# Mutating a minibinder against ribonuclease H

The target is ribonuclease H from Rhodopirellula baltica.

Target sequence: MTDSKTEAAFKPVELYTDGACSGNPGPGGWAFVLRCPRTLKEIQRSGGQPHTTNNQMELMAVIRGLEALKEPCAVDLYSDSKYVGQGMSSWMAGWKSRGWKRKDGSKLVPVKNVELWQELDQQMQAHRVTYHHVKGHAGHTENELCDKLAVAAYQQYL

Starting binder: QNSSDVPAELLLSLVRELRDEIRKYGDYHHELRFRYGDRNVTITLDKVGDKIDVEIQIDDLRIRFQ

The predicted pose of the binder on its target:
């Protein structure tokens, strides 16, 4: 039994993400900023590749941000991706109940980007993740940085 | 008097971890930025084919290797 000075069992962290793509598909990158609000310690990571999609990069940013955590955390996730937000809050429950298949007329087909969604699901089982939608980037310093980092990460593939 | 030097063991461990993460990709760019004490650290990996170029930047100091 673990009992701390507070009732919180999970360490609070802030995760800011963005994905970017030049063409869809095309060169693309992802970035995150991970911050501990108690200590203000922060890391930034990005990655880029020559052939990907915007939604894949948005998912990748979240997956890699959660993967960087070394212990269970209570994560406040800030993203402008409705794709990620709707998947996390609505779509995944149905996909999981049907073995990661979706109905397409009378047949079942694999969920698009299924491997990335499965990685995200695994991370969400280890952490308590709360999604916060960010409208664009103006006035959101950390998401503006993520956009810059994600774009920079794929520049060499243009 | 200030032991803000970045430990070599930390840097090598991070590079190893980052190399492992990108081994499965083709061409790939990967970057990690953090602060250690009052130092700004950036580790950049650029994979072209099977070759991975590594750059460690600590403030203005740059170290490059494969």
């Amino acid at each position: 039994m673990t009992d701390s000075k507070t009732e919180a069992a999970f360490k609070p962290v802030e995760l800011y993400t963005d994905g970017a793509c030049s063409g869809n598909p095309g060169p693309g990158g992802w970035a995150f900023v991970l911050r501990c609000p108690r200590t203000l310690k922060e890391i930034q990571r990005s990655g880029g590749q020559p052939h990907t999609t915007n939604n894949q990069m948005e998912l990748m940013a979240v997956i890699r941000g959660l993967e960087a955590l070394k212990e269970p955390c209570a994560v406040d996730l800030y993203s402008d991706s409705k794709y990620v937000g709707q998947g996390m809050s609505s779509w995944m429950a149905g996909w999981k109940s049907r073995g990661w298949k979706r109905k397409d007329g009378s047949k079942l087909v694999p969920v698009k980007n299924v491997e990335l969604w499965q990685e995200l699901d695994q991370q969400m089982q280890a952490h308590r993740v709360t999604y916060h939608h960010v409208k664009g980037h103006a006035g959101h310093t950390e998401n503006e940085l993520c956009d810059k980092l994600a774009v920079a990460a794929y520049q060499q593939y243009l | 008097q200030n032991s803000s030097d970045v430990p070599a063991e930390l840097l090598l461990s991070l590079v190893r971890e980052l190399r492992d993460e990108i081994r499965k990709y083709g061409d790939y760019h990967h970057e990690l930025r953090f602060r250690y004490g009052d130092r700004n650290v950036t580790i950049t990996l650029d994979k072209v084919g099977d070759k991975i170029d590594v750059e460690i930047q600590i403030d203005d100091l740059r170290i490059r290797f494969q």

All structures and binding outcomes here come from computation, not measurement.

## D27S+Y28M+L32M

Problem: Classify the predicted effect of D27S+Y28M+L32M on binding as increased, decreased or unchanged.

Solution: Decreased, so the starting binder remains the parent sequence. Binder loop residue 27 no longer rests against target Pro50. In the first strand, Met28 reaches that proline but lacks tyrosine's hydrogen bond to target Trp30. Met32 touches target Arg45 as leucine does, while binder Phe34 leaves target Ile43. Any of these losses could contribute.

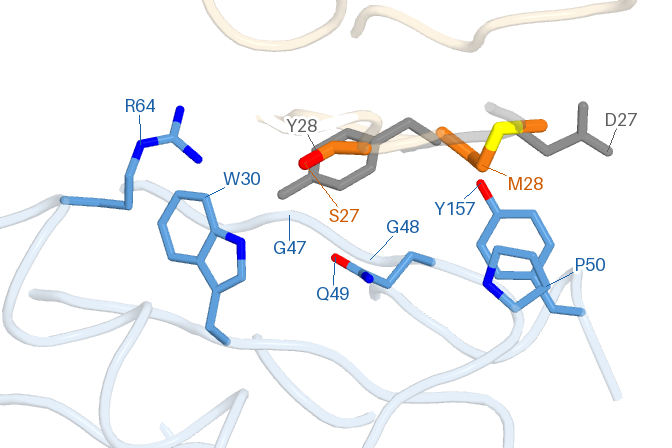
Y28M and D27S near target Trp30 and Pro50, with old side chains gray, new ones orange and target residues blue. Dashes in these pictures mark polar contacts in a single prediction; only those that persist from model to model count as bonds in the text.

## L18Y+K24R+E31I

Problem: How does L18Y+K24R+E31I look for predicted binding?

Solution: Very poor, and the binder docks differently. Its strand residue 31 switches backbone partner from target Ser46 to Gln44, suggesting shifted strand pairing. Binder Tyr18, in the helix, only grazes the target, and loop residue Arg24 finds no lasting partner.

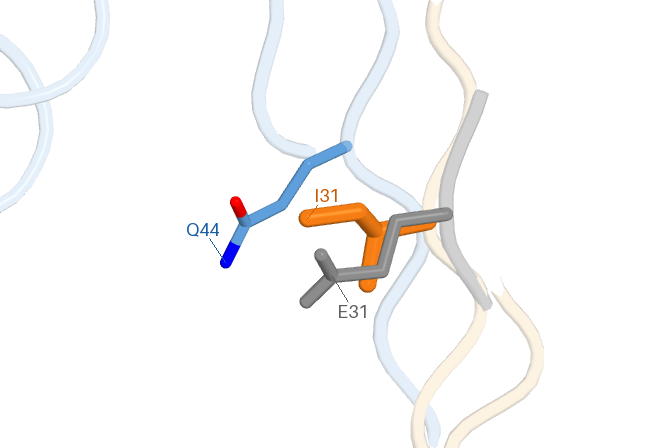
E31I beside target Gln44, with the old binder overlaid on the new pose.

## D20E+H30E+L32A

Problem: Would D20E+H30E+L32A be expected to bind more weakly or more strongly than the parent sequence?

Solution: More strongly, and it becomes the parent sequence. Binder His30 hydrogen-bonds to target Arg45, whereas Glu30 forms salt bridges with both Arg45 and Arg64, suiting this positive patch. Binder Ala32 still touches target Arg45, and its smaller size may allow a closer fit. Binder Glu21 and Lys24 gain salt bridges to target Arg64 and Glu119, respectively. Helix position 20 makes no stable contact either way. No mutation can be credited alone.

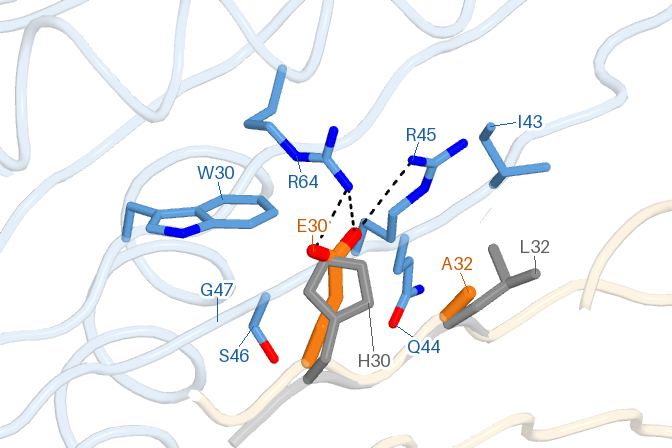
H30E and L32A near target Trp30, Arg45 and Arg64.

## D27N+Y28A+D46R

Problem: Label D27N+Y28A+D46R as a predicted gain, loss or neutral change.

Solution: Neutral, so the parent sequence stays. Binder Ala28 cannot hydrogen-bond to target Trp30, but Asn27 now does, leaving target Pro50 and perhaps compensating. In the binder's second strand, Arg46 keeps aspartate's hydrogen bond to target Gln156 despite the reversed charge.

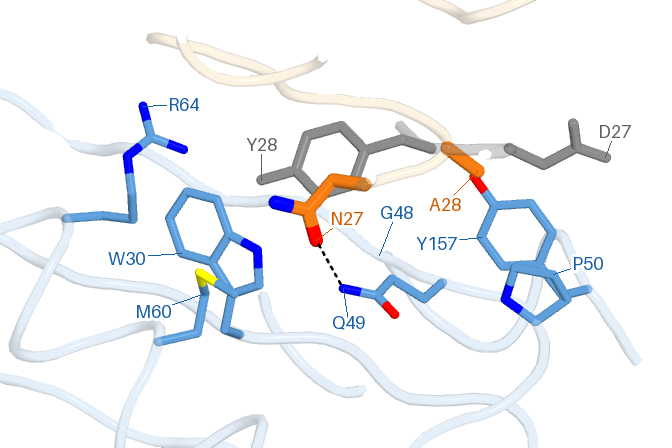
Y28A and D27N near target Trp30 and Gln49.

## D27S+E30H+A32M

Problem: Is D27S+E30H+A32M predicted to bind worse than the parent sequence?

Solution: Yes, much worse. Binder His30 touches target Gly47 but gives up the salt bridges to Arg45 and Arg64. Binder Ser27 loses target Pro50, and Met32 adds bulk beside target Arg45 without finding another partner. Lost charge pairing and crowding may both matter.

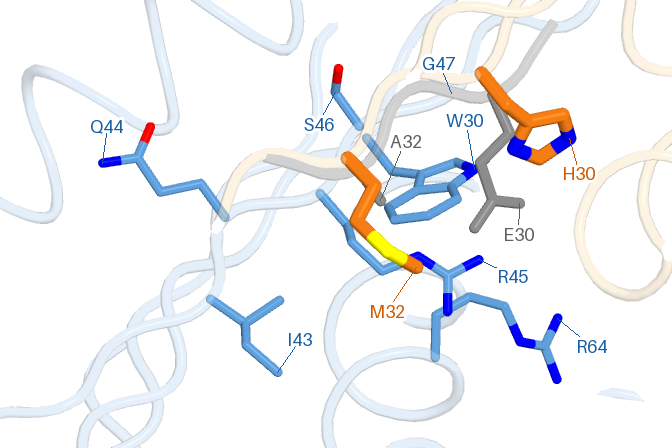
E30H and A32M near target Arg45, Gly47 and Arg64.

## E31P+F34A+D46W

Problem: Is binding predicted to increase, decrease or stay unchanged with E31P+F34A+D46W?

Solution: It decreases sharply, and no reliable complex emerges. Proline lacks an amide hydrogen, so it probably disrupts the backbone pairing of binder position 31 with target Ser46. The variant also removes the ring that meets target Ile43 and replaces the aspartate bonded to target Gln156.

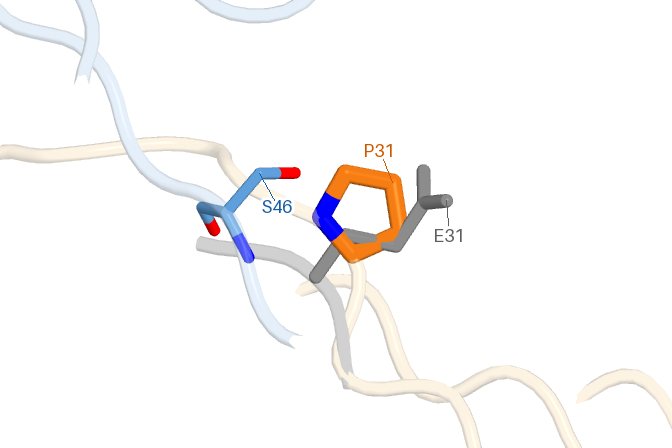
E31P beside target Ser46, overlaid on the parent's pose.

## L18E+E31D+R33L

Problem: What is the predicted binding outlook for L18E+E31D+R33L?

Solution: Binding deteriorates greatly. Yet binder Glu18 turns leucine's contact with target Arg45 into salt bridges with Arg45 and Arg64, and Asp31 and Leu33 keep their backbone bonds to target Ser46 and Gln44. Binder Tyr28 loses its bond to target Trp30, but the contacts hardly explain so large a drop.

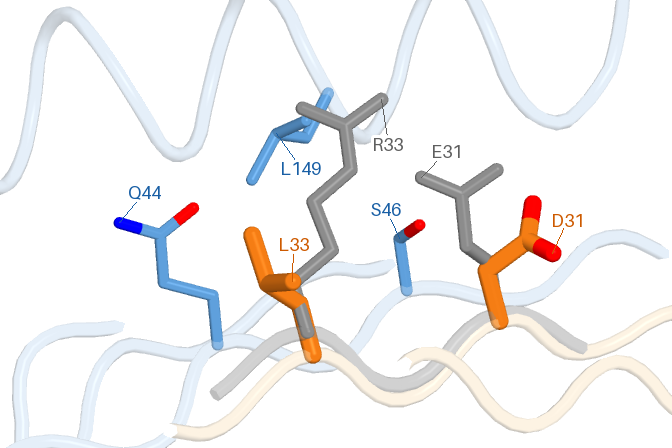
R33L and E31D near target Gln44 and Ser46.

## L18N+E31W+A32L

Problem: Should L18N+E31W+A32L be expected to bind more weakly or more strongly than the parent sequence?

Solution: Far more weakly. Binder Trp31 keeps its backbone bond and spreads across target Gln44, Arg45, Ser46 and Leu149, so added contact is no guarantee. Binder Asn18 hydrogen-bonds to target Arg45, and Leu32 touches it as alanine does. A polar residue at 18 or bulk at 32 may disturb the binder's own packing.

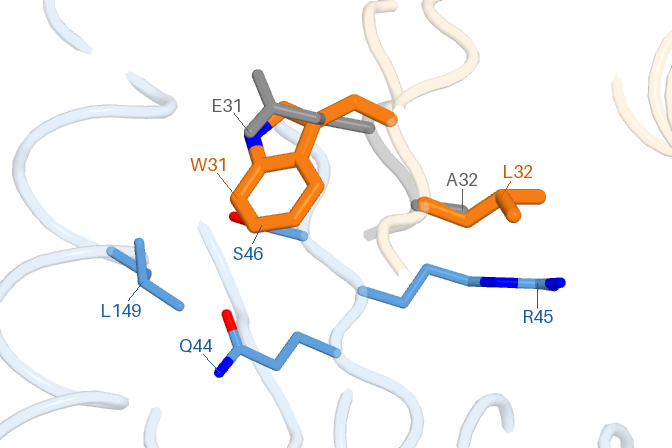
E31W and A32L near target Gln44, Arg45 and Leu149.

## E17Q+K24D+H29W

Problem: Is E17Q+K24D+H29W a predicted gain, a loss or neutral?

Solution: A large loss, with no trustworthy placement of the binder. Gln17 cannot keep the helix's salt bridge to target Lys70, and Asp24 would repel target Glu119. Tryptophan may be too large where binder His29 fits against target Ala153, Gln156 and Tyr157.

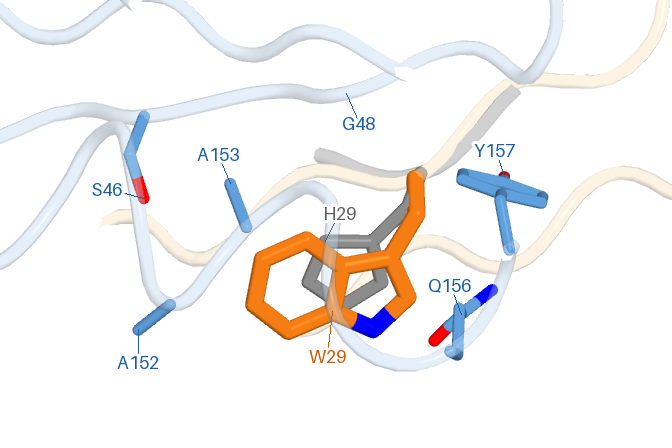
H29W near target Ala153, Gln156 and Tyr157, overlaid on the parent's pose.

## E21Q+D27E+R33I

Problem: Does the prediction put E21Q+D27E+R33I below the parent sequence?

Solution: No, it is about equivalent and is not adopted. On the binder's helix, Gln21 trades salt bridges with target Arg45 and Arg64 for a hydrogen bond to Arg64. Binder Glu27 keeps target Pro50 and reaches Tyr157, while Ile33 preserves backbone pairing with target Gln44. A charge at 21 appears dispensable here.

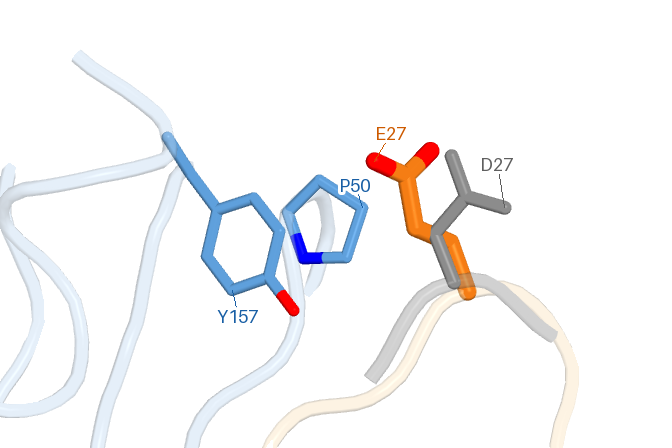
D27E beside target Pro50 and Tyr157.

## I22T+K24L+E31K

Problem: Classify predicted binding for I22T+K24L+E31K as increased, decreased or unchanged.

Solution: Greatly decreased, with the docking left uncertain. Binder Leu24 cannot form a salt bridge with target Glu119, and Lys31 reverses a charge on the strand paired with target Ser46. Binder Ile22 only brushes target Arg64, so threonine may matter more for the helix's own packing.

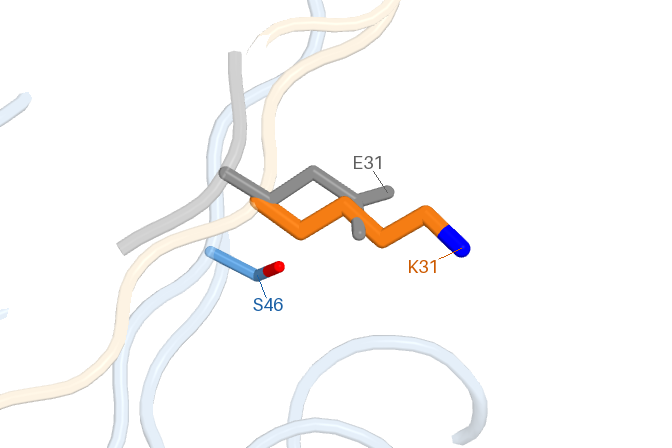
E31K beside target Ser46, overlaid on the parent's pose.

## E21L+Y28D+E30V

Problem: How does binding look in the prediction for E21L+Y28D+E30V?

Solution: Very poor, without a dependable bound structure. The binder loses both Glu21 and Glu30, which pair with target Arg45 and Arg64, plus the tyrosine bonded to target Trp30. Removing both acids together may leave those arginines poorly compensated.

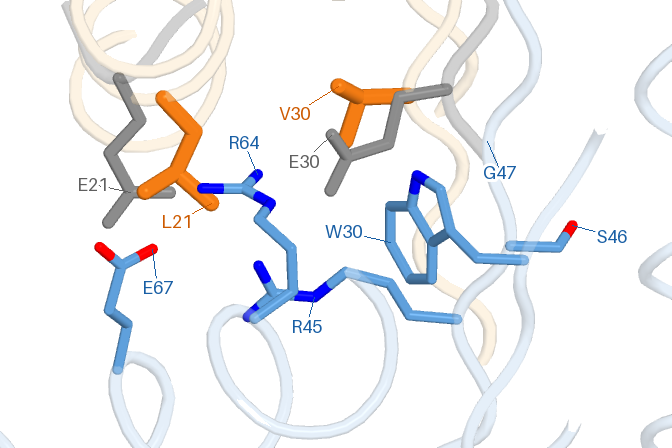
E30V and E21L near target Arg45 and Arg64, overlaid on the parent's pose.

## Y28E+E31L+F34G

Problem: Is weaker or stronger binding expected from Y28E+E31L+F34G?

Solution: Much weaker, and no convincing complex forms in the model. Binder Glu28 replaces the ring by target Trp30 with a charge, and Leu31 puts a hydrophobic group by target Ser46. Binder Gly34 has no side chain to offer target Ile43 and may loosen the strand.

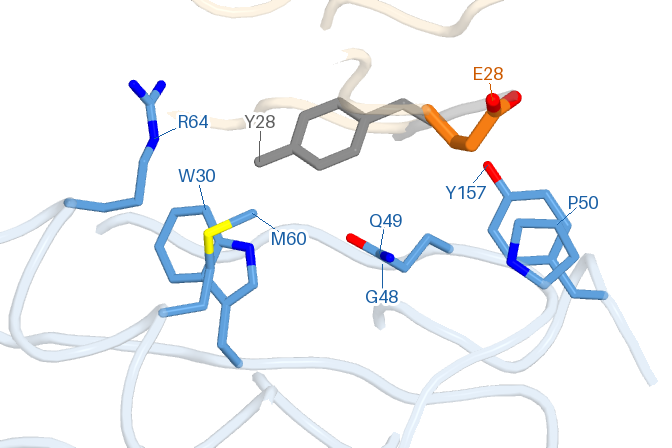
Y28E near target Trp30 and Tyr157, overlaid on the parent's pose.

## E21W+Y28Q+H29S

Problem: Label the predicted result of E21W+Y28Q+H29S as gain, loss or neutral.

Solution: A heavy loss, with no reliable docking. Binder Trp21 cannot form salt bridges with target Arg45 and Arg64, and Gln28 drops the ring near target Trp30. Binder Ser29 is probably too small to fill histidine's place against target Gln156 and Tyr157.

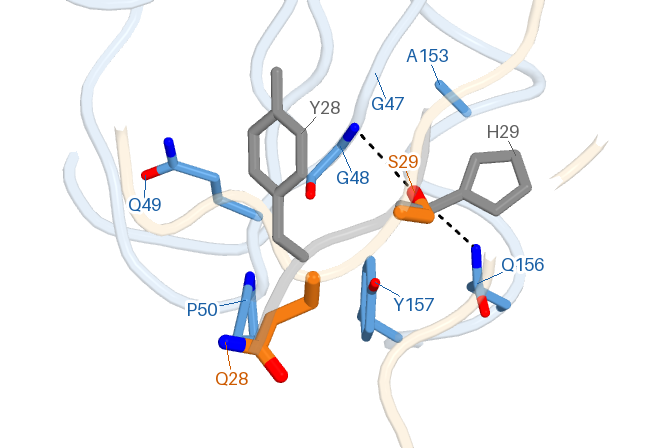
H29S and Y28Q near target Gly48, Gln156 and Tyr157.

## E30V+E31T+R33Y

Problem: Is E30V+E31T+R33Y modelled as a worse binder than the parent sequence?

Solution: No, it is better and becomes the parent sequence. Binder Thr31 and Tyr33 keep their backbone bonds to target Ser46 and Gln44, and Tyr33 now also lies against Gln44. Binder Val30 gives up its salt bridges and only skims the target, but Glu17 gains a bridge to target Arg45. Valine, threonine and tyrosine all favor strands, so a steadier pairing edge is plausible. E30V also appears in a poor variant, so its value is uncertain and may depend on context.

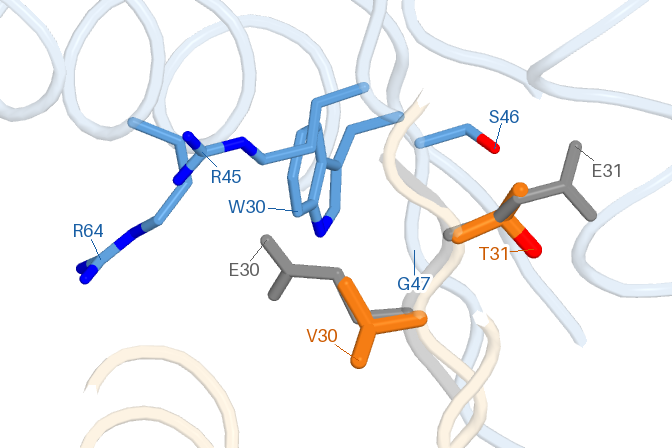
E30V and E31T near target Arg45, Ser46 and Arg64.

## E17K+L18V+D46E

Problem: Does E17K+L18V+D46E increase, decrease or leave unchanged the predicted binding?

Solution: It decreases it severely, and the binder cannot be placed with confidence. Binder Lys17 would repel target Arg45 and Lys70, both partners of the glutamate it replaces. Val18 shortens a side chain touching target Arg45, and Glu46 lengthens the one bonded to target Gln156.

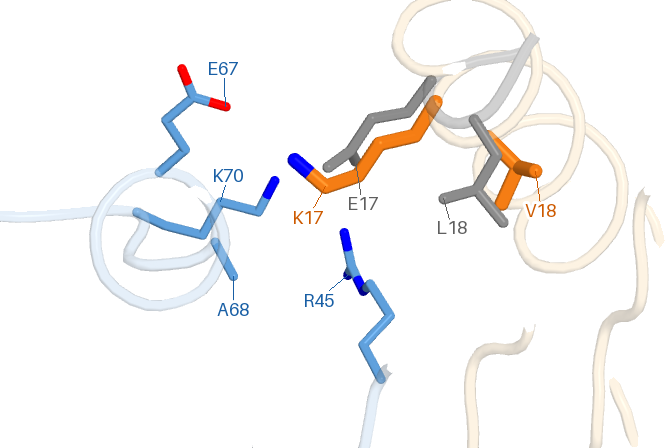
E17K and L18V near target Arg45 and Lys70, overlaid on the parent's pose.

## E17I+L18F+F34W

Problem: How promising is E17I+L18F+F34W for predicted binding?

Solution: Very poor, with no credible docked structure. Binder Ile17 cannot form salt bridges with target Arg45 and Lys70. Phe18 and Trp34 enlarge side chains that already meet target Arg45 and Ile43, respectively, and may crowd them.

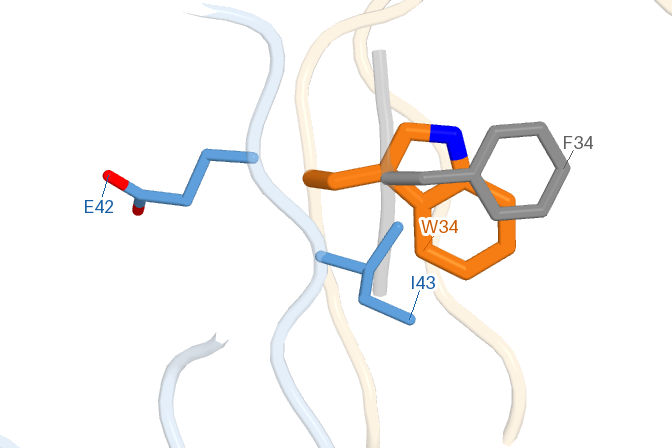
F34W near target Glu42 and Ile43, overlaid on the parent's pose.

## E20D+T31H+Y33R

Problem: Would E20D+T31H+Y33R be predicted to bind more weakly or more strongly than the parent sequence?

Solution: Much more weakly. Binder His31 and Arg33 retain backbone bonds to target Ser46 and Gln44, but tyrosine's side-chain contact with Gln44 disappears. Binder position 20 still has no steady partner. That small change hardly explains the drop, and lower strand propensity may contribute.

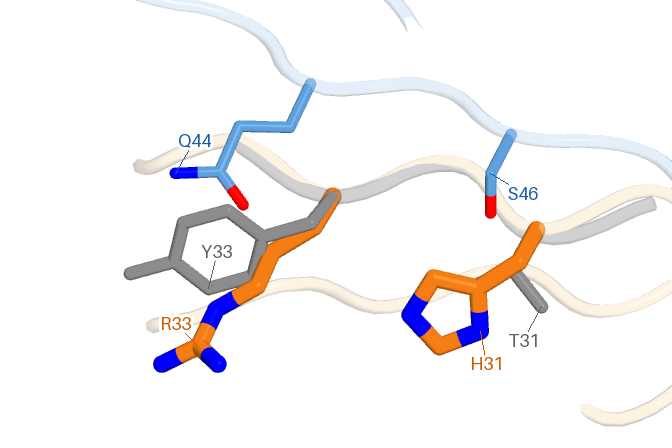
T31H and Y33R near target Gln44 and Ser46.

## What the target wants

The best design carries D20E+H30V+E31T+L32A+R33Y relative to the start. It is predicted to bind far better, through a confidently modelled interface.

Final sequence: QNSSDVPAELLLSLVRELREEIRKYGDYHVTAYFRYGDRNVTITLDKVGDKIDVEIQIDDLRIRFQ

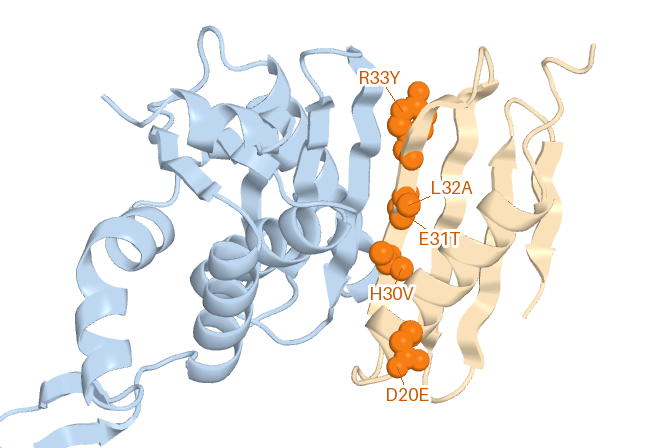
The final complex, with the target pale blue, the binder pale orange and side chains that differ from the start as orange spheres.

The predictions favor a binder strand whose positions 29, 31 and 33 pair through the backbone with target Gly48, Ser46 and Gln44. Strand-forming Thr31 and Tyr33 suit this edge, along with a small Ala32 against target Arg45. Position 30 can be glutamate or, with these neighbors, valine. Binder His29 fits against target Gln156 and Tyr157, and Phe34 against target Ile43.

They also favor binder Glu17 for target Arg45 and Lys70, Leu18 against target Arg45, a polar residue at 21 by target Arg64, and Lys24 for target Glu119. Binder position 27 tolerates asparagine or glutamate, and Tyr28 can give way to alanine in a variant that includes Asn27.

Avoid removing the charges at binder positions 17 and 24, replacing Leu18, His29 or Phe34, adding bulk at 32, or putting proline or glycine in the pairing strand. Because the mutations always come in groups, each of these preferences is an inference.